# Antibody Fv variants against a Bacillales helix-turn-helix protein

The target is a helix-turn-helix domain-containing protein from Bacillales.

Target sequence (residues cited without a prefix): MKLTVKPRLGAVLSKLGWSQSELSRRSGVSQSSISRFDNSERHYDWHVASIMKATGAKYEELFEVKETEEDAE

Starting Fv (heavy chain H: and light chain L:, each numbered sequentially): VH: QVQLVQSGAEVKKPGASVKVSCKASGYSITGYETNWVRQATGQGLEWMGWMSADGSETGYAQKFQGRVTMTRNTSISTAYMELSSLRSEDTAVYYCARVIISTDSTSDFRMDVWGQGTTVTVSS VL: QSVLTQPPSVSAAPGQKVTISCSGSSSNIGRGYVYWYQQLPGTAPKLLIYSNNKRPSGIPDRFSGSKSGTSATLGITGLQTGDEADYYCGTFSYDKGLPQVFGGGTKLTVL

In silico complex, binder last:
């Protein structure tokens, strides 16, 4: 049993009707990092916290967490 | 006038390190991402990595992971790229470039201003 | 070999038209924006086209770009001797970290 985590910042912004630049302004996280958020496996804690605070999103809205079977070899 | 001015040519021996500087004028480096790209003689462009506008995050091409470090000193408007454990294959012109991220919903990274380049020669 | 494929060279006479192709894959050109850079001899690259078909301020409209499927094309009309340069396509690969990838370059000769 393994947890998989998929970032969903694009979906959060789409729901809010916010641009990446608007989130950058509100969160203080650079647009460089925001633009790459959904394509990264690693995120700084303060980026995640700042984005959650700015958007009001819960962790589970920002990150899709699923339990998956690992493939048997 | 927006421009990037890089440090001068370097000659290094294998195993040494080089640190190339990139001074920005006409804009604030805290407002833009900086990328580094290199070009060996007679070859194409090779992306090395990026540094975020606030300097808090970097990302490096896998080929350079563990050997490259990108830093900056905002008080003198200067970005740096340091490459360690140099080999002859690292002989190239190294460029810094300013990146504009222009799209609100899709990543659109363009290198709109380039430094003049810094030649690094690695020879024994 | 470069990730994106370009012809190594093209040539045409002054006043003529030339196109330069750039072939990639579904994970790069197929999903991302294509950029074109001009590199005059002995100089740094200069942004020529961004977002597939847009020109920065100061780039004349005789330079054009297009994208279809996993390929992109740079068009140059009214060729001038000052257009002799190397031309590179670039795009992001939709892999972790959005790495940039470039074509191998095309040398344009104006005869």
């Amino acid at each position: 049993m393994k947890l998989t985590v998929k970032p969903r910042l694009g979906a959060v912004l789409s729901k809010l009707g916010w641009s990446q630049s608007e989130l950058s302004r509100r969160s203080g996280v650079s647009q460089s990092s925001i633009s790459r958020f959904d394509n990264s496996e690693r995120h700084y804690d303060w980026h995640v916290a700042s984005i959650m605070k700015a958007t009001g999103a819960k962790y589970e809205e920002l990150f899709e967490v699923k339990e998956t079977e690992e493939d048997a070899e | 006038q927006v421009q990037l001015v890089q440090s001068g040519a370097e000659v290094k021996k294998p195993g040494a390190s080089v640190k190339v500087s990139c001074k920005a004028s006409g804009y604030s480096i805290t407002g833009y991402e900086t990328n580094w790209v290199r070009q060996a003689t007679g070859q194409g462009l090779e992306w090395m990595g990026w540094m975020s506008a606030d300097g808090s995050e970097t990302g490096y091409a896998q080929k350079f992971q563990g050997r490259v470090t990108m830093t900056r000193n905002t008080s003198i408007s200067t970005a740096y790229m340091e490459l360690s454990s140099l080999r002859s294959e690292d002989t190239a012109v190294y460029y810094c470039a300013r990146v504009i991220i222009s799209t609100d919903s899709t990543s659109d990274f363009r290198m709109d201003v380039w430094g003049q380049g810094t030649t690094v020669t690695v020879s024994s | 070999q470069s990730v994106l494929t370009q012809p190594p060279s093209v040539s045409a006479a002054p006043g003529q038209k030339v196109t330069i192709s750039c072939s990639g894959s579904s994970s790069n050109i197929g999903r991302g924006y294509v950029y074109w850079y001009q590199q005059l001899p002995g100089t740094a690259p200069k942004l020529l086209i961004y977002s597939n078909n847009k020109r920065p301020s100061g780039i004349p409209d005789r330079f054009s770009g297009s994208k279809s499927g996993t390929s992109a094309t740079l068009g140059i009309t009214g060729l001038q001797t000052g257009d002799e340069a190397d031309y590179y396509c670039g795009t992001f690969s939709y892999d972790k970290g959005l790495p940039q990838v470039f074509g191998g370059g095309t040398k344009l000769t104006v005869l």

All structures and effects on binding are computational predictions, not measurements.

## Round 1: H:Thr103→Asp

H:Thr103, in CDR-H3, only grazes Gln20 and Gln31. After the swap, predicted affinity is higher, and this variant becomes the template, the design on which further swaps are made. The aspartate hydrogen-bonds to Ser19 and the Ser21 backbone and rests against Ser21. Its carboxylate probably suits these hydroxyl and amide donors better than threonine does.

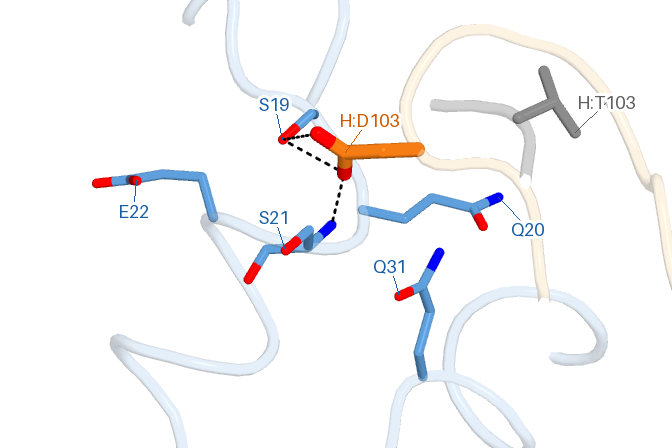
H:Thr103→Asp near Ser19, Gln20, Ser21 and Gln31, with the old side chain gray, the new one orange and target residues blue. Dashes in these pictures mark polar contacts in a single prediction; only those that persist from model to model count as bonds in the text.

## Round 2: H:Asp54→Ala

H:Asp54, in CDR-H2, lightly contacts Gly28, Ser30 and Trp46. When alanine is introduced, the modelled complex is far weaker, and the template stays. No reliable pose emerges, and the aspartate's sparse contacts do not explain so large a loss.

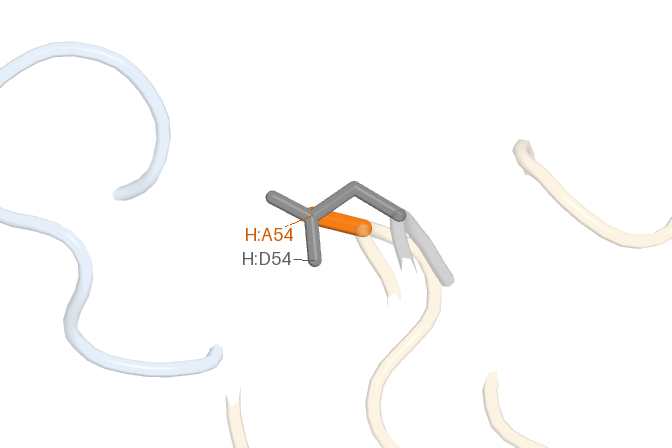
H:Asp54→Ala, with the old binder overlaid on the new pose.

## Round 3: H:Trp50→Asp

H:Trp50, in CDR-H2, lies against Ser32 and Arg36. With aspartate, the binder is predicted to rank far below the template. Its placement is uncertain, but a small charged group presumably cannot replace the broad indole surface, even near an arginine.

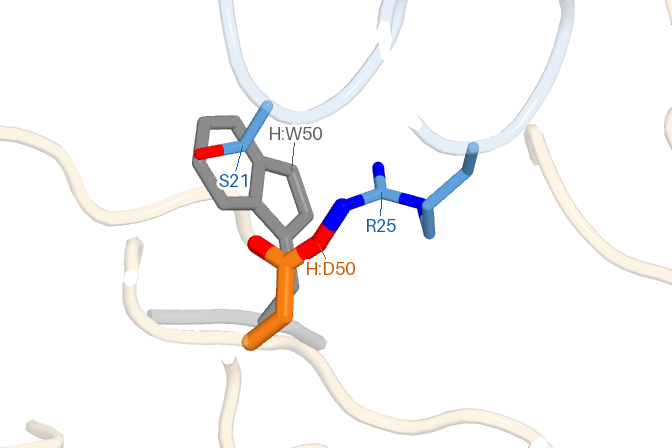
H:Trp50→Asp in overlay, with Ser21 and Arg25.

## Round 4: H:Asp103→Leu and L:Leu98→Val

H:Asp103 hydrogen-bonds to Ser19 and the Ser21 backbone, while L:Leu98, in CDR-L3, leans on Arg36 and Asn39. Per the model, binding drops far below the template's, and no dependable pose is found. Leucine cannot make the carboxylate's hydrogen bonds, a plausible cause, though the shorter valine may also contribute.

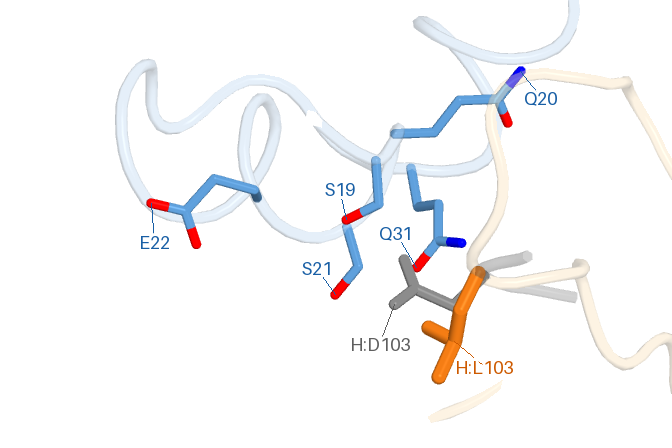
H:Asp103→Leu near Ser19, Gln20, Ser21 and Gln31.

## Round 5: L:Phe92→Ser and L:Lys96→Pro

In CDR-L3, L:Phe92 has no consistent target contact, and L:Lys96 sits against Glu41. After both swaps, computed affinity is higher, and the pair joins the template.

The serine hydrogen-bonds to Asn39, and the proline contacts Glu41 and Arg42. The pose shifts: H:Glu57 leaves Tyr44 and gains hydrogen bonds to Ser30, while backbone bonds from H:Ser102 to Gln31 and L:Gly97 to Asn39 disappear. The new polar contacts or a stiffer loop may help, but neither swap can be credited alone.

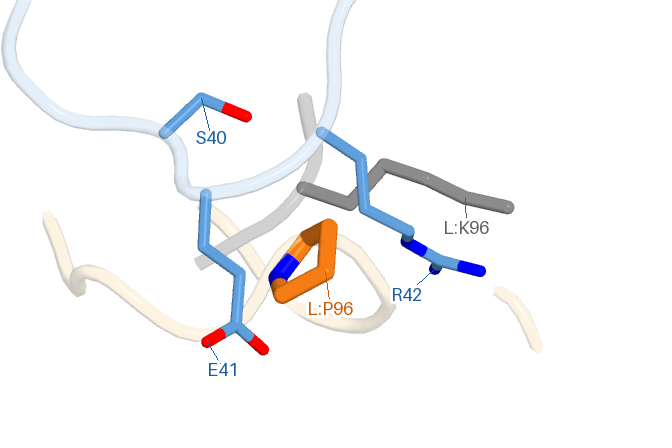
L:Lys96→Pro in overlay, with Ser40, Glu41 and Arg42.

## Round 6: H:Thr106→Ser

H:Thr106, in CDR-H3, rests on Asp38. When serine is introduced, the predicted complex is much weaker, and the swap is dropped. The residue now bonds to Gln20 through its backbone, while H:Asp103 loses bonds to Gln20 and Gln31, and H:Glu57 leaves Trp46. Threonine's methyl branch may hold the loop in shape for its neighbours.

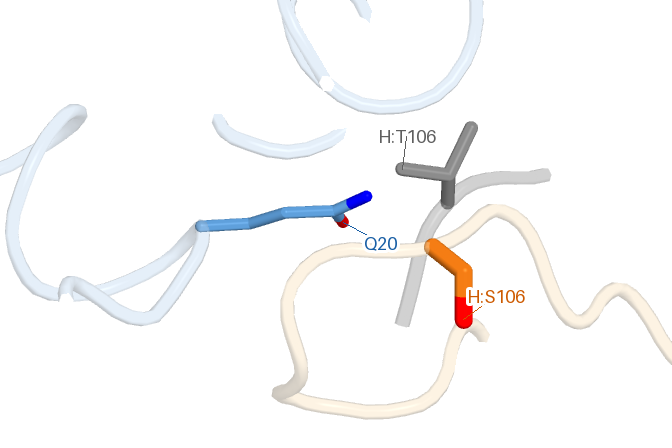
H:Thr106→Ser in overlay, with Gln20.

## Round 7: H:Ser102→His and L:Arg31→Leu

H:Ser102, in CDR-H3, brushes Gln20 and Gln31. L:Arg31, in CDR-L1, hydrogen-bonds to Asn39 and the Asp38 backbone. With both swaps, the binder is expected to rank far below the template. The pose is unresolved; the loss of arginine's donors, histidine's bulk or both could be responsible.

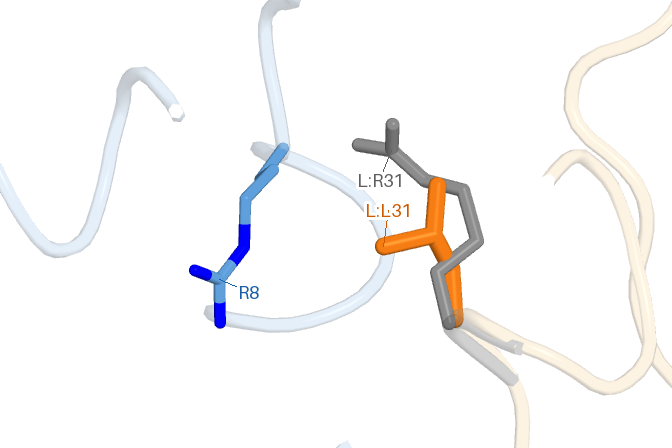
L:Arg31→Leu in overlay, with Arg8.

## Round 8: H:Glu57→Gln

H:Glu57, in CDR-H2, hydrogen-bonds to Ser30, Ser33 and His47 and lies against Trp46. Per the model, binding falls steeply relative to the template, leaving no trustworthy pose. Glutamine is nearly the same size, so the site probably needs the charge or both acceptor oxygens.

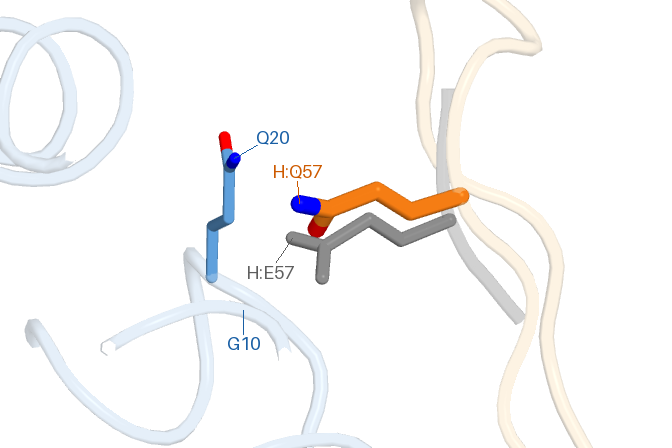
H:Glu57→Gln in overlay, with Gly10 and Gln20.

## Round 9: H:Glu57→Leu and H:Thr106→Arg

H:Glu57 bonds to Ser30, Ser33 and His47, and H:Thr106 touches Asp38. After these swaps, predicted affinity is far lower, and neither is kept. The binder cannot be placed reliably. Losing the carboxylate may be enough to explain this, and the arginine's own effect is unknown.

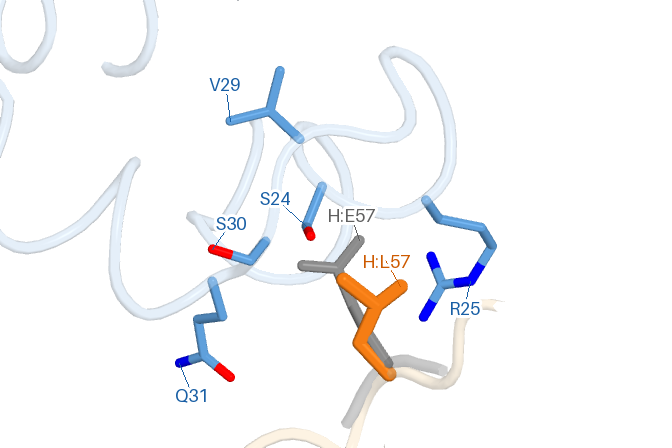
H:Glu57→Leu in overlay, with Val29, Ser30 and Gln31.

## Round 10: H:Glu57→Ile

Besides its hydrogen bonds, H:Glu57 makes packing contacts with Ser30 and Trp46. When isoleucine is introduced, the modelled complex is far weaker than the template's and has no settled pose. Hydrophobic surface apparently cannot substitute for the polar network.

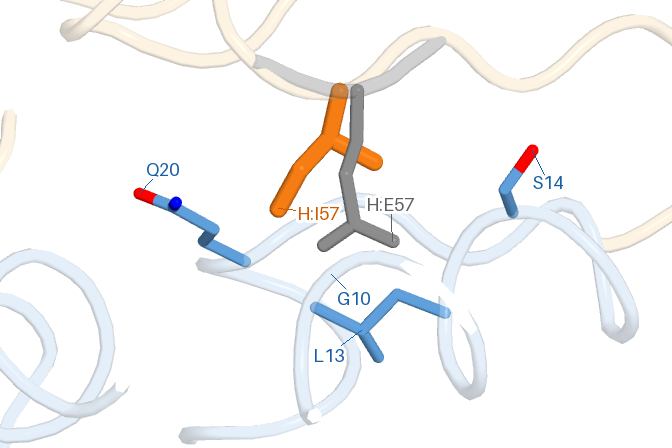
H:Glu57→Ile in overlay, with Gly10, Leu13, Ser14 and Gln20.

## Round 11: L:Gln100→Arg

L:Gln100, in CDR-L3, just reaches Arg36. With arginine, the binder is predicted to rank far below the template. The new positive charge sits close to Arg36, L:Arg31 and L:Ser92 lose their bonds to Asn39, and L:Pro96 leaves Glu41. Repulsion probably unsettles the light chain's contacts.

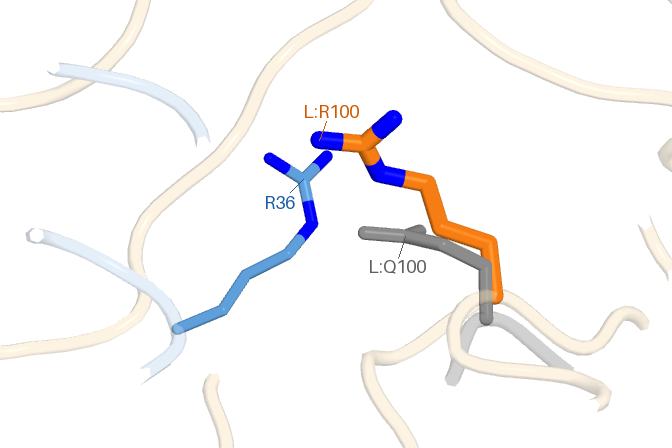
L:Gln100→Arg beside Arg36.

## Round 12: H:Glu33→Thr

H:Glu33, in CDR-H1, forms a salt bridge with Arg36 and a hydrogen bond to Ser32. Per the model, binding moves sharply downward from the template's. No pose is well supported, but short, neutral threonine likely lacks both the reach and the charge for Arg36.

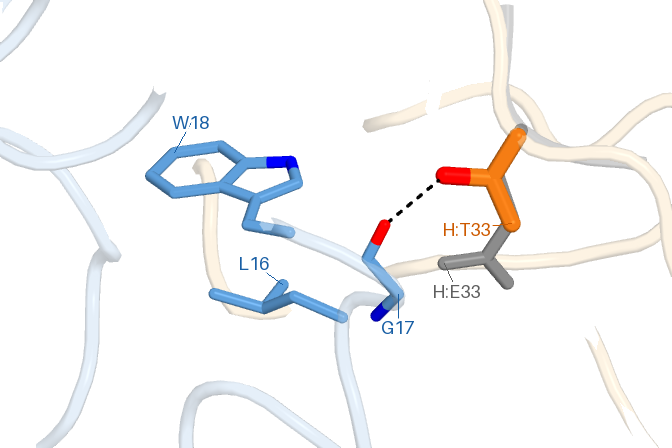
H:Glu33→Thr in overlay, with Leu16, Gly17 and Trp18.

## Round 13: H:Glu33→Tyr and H:Trp50→Tyr

Both original residues engage Ser32 and Arg36. After the swaps, computed affinity is much lower, so the template stands. The pose is uncertain. Loss of the salt bridge would fit round 12, though the smaller ring at H:50 may add to the cost.

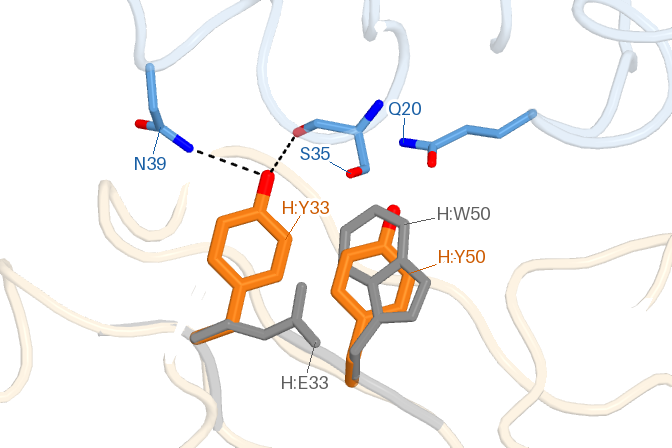
H:Glu33→Tyr and H:Trp50→Tyr in overlay, with Gln20, Ser35 and Asn39.

## Round 14: H:Ser52→Leu

H:Ser52, in CDR-H2, skims Ser30 and Ser32. When leucine is introduced, the predicted complex is far weaker, and the swap is discarded. Leucine presses on Ser32 and Arg36, and the pose shifts. Some contacts form, including a bond from H:Asp54 to Ser30, but H:Glu33 and H:Trp50 lose Ser32, and H:Glu57 loses the Ser30 backbone. The added bulk seems to displace these neighbours.

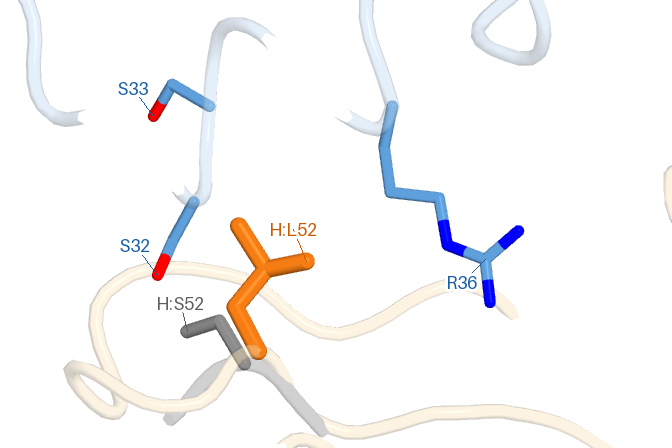
H:Ser52→Leu in overlay, with Ser32, Ser33 and Arg36.

## Round 15: L:Gly97→Asp

L:Gly97, in CDR-L3, has marginal contact with Arg42. With aspartate, the binder is expected to rank above the template, and the swap is carried forward. The new side chain forms a salt bridge with Arg42, probably adding attraction where glycine offers little.

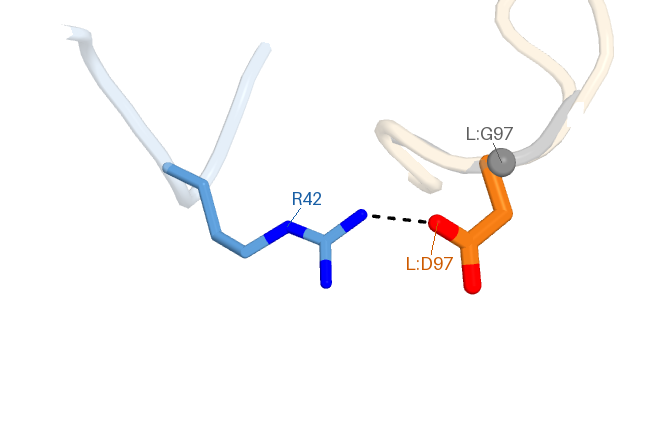
L:Gly97→Asp beside Arg42.

## Round 16: H:Asp103→Phe

H:Asp103 now hydrogen-bonds to Ser19, Ser21, Gln31 and the backbone of Gln20 and Ser21. Per the model, binding falls far below the template's. Phenylalanine lies against Gln20 and Gln31 without those bonds, H:Ile101 loses Gln31 and Ser32, and H:Ser105 loses Gln20. Ring packing appears to be a poor trade at this polar site.

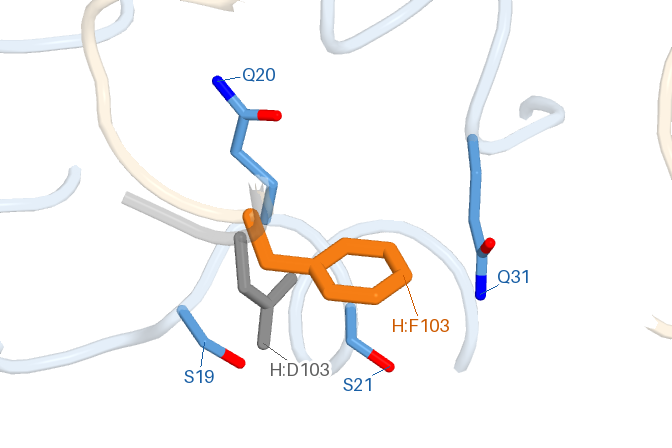
H:Asp103→Phe near Ser19, Gln20, Ser21 and Gln31.

## Final design

The best design carries H:Thr103→Asp, L:Phe92→Ser, L:Lys96→Pro and L:Gly97→Asp. Its predicted binding is far better than the starting Fv's, and its interface is modelled with confidence.

Final sequence: VH: QVQLVQSGAEVKKPGASVKVSCKASGYSITGYETNWVRQATGQGLEWMGWMSADGSETGYAQKFQGRVTMTRNTSISTAYMELSSLRSEDTAVYYCARVIISDDSTSDFRMDVWGQGTTVTVSS VL: QSVLTQPPSVSAAPGQKVTISCSGSSSNIGRGYVYWYQQLPGTAPKLLIYSNNKRPSGIPDRFSGSKSGTSATLGITGLQTGDEADYYCGTSSYDPDLPQVFGGGTKLTVL

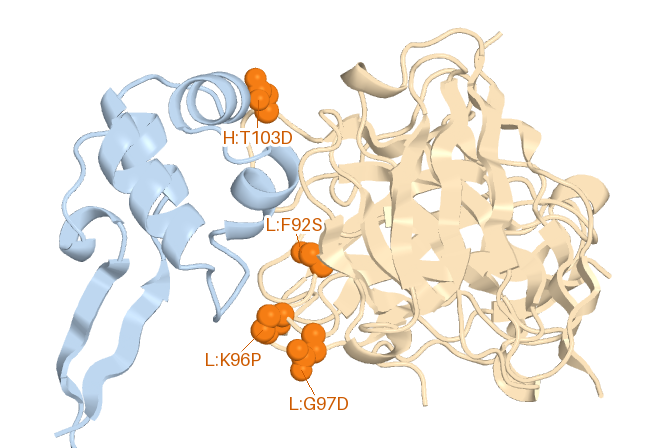
The final complex, with the target pale blue, the binder pale orange and side chains that differ from the start as orange spheres.

## What the target wants from a binder

The predictions favor carboxylates at four positions. H:Glu33 and L:Asp97 pair with Arg36 and Arg42. H:Glu57 bonds to Ser30, Ser33 and His47, and H:Asp103 to the Ser19–Ser21 stretch and Gln31.

Around these, they favor a broad aromatic at H:50 against Ser32 and Arg36, a small residue at H:52, threonine at H:106 and, for unclear reasons, aspartate at H:54. H:Ile101, H:Phe109 and L:Tyr94 add packing, and H:Ser107 bonds to Ser35, though none of these four is varied. The donors L:Arg31 and L:Ser92 meet Asn39, and L:Pro96 covers Glu41 and Arg42, but each is tested only in a paired swap.

The predictions argue against neutral or hydrophobic replacements for the carboxylates, bulk at H:52 and positive charge beside Arg36. Even conservative swaps, such as H:Glu57→Gln and H:Thr106→Ser, carry a large predicted cost.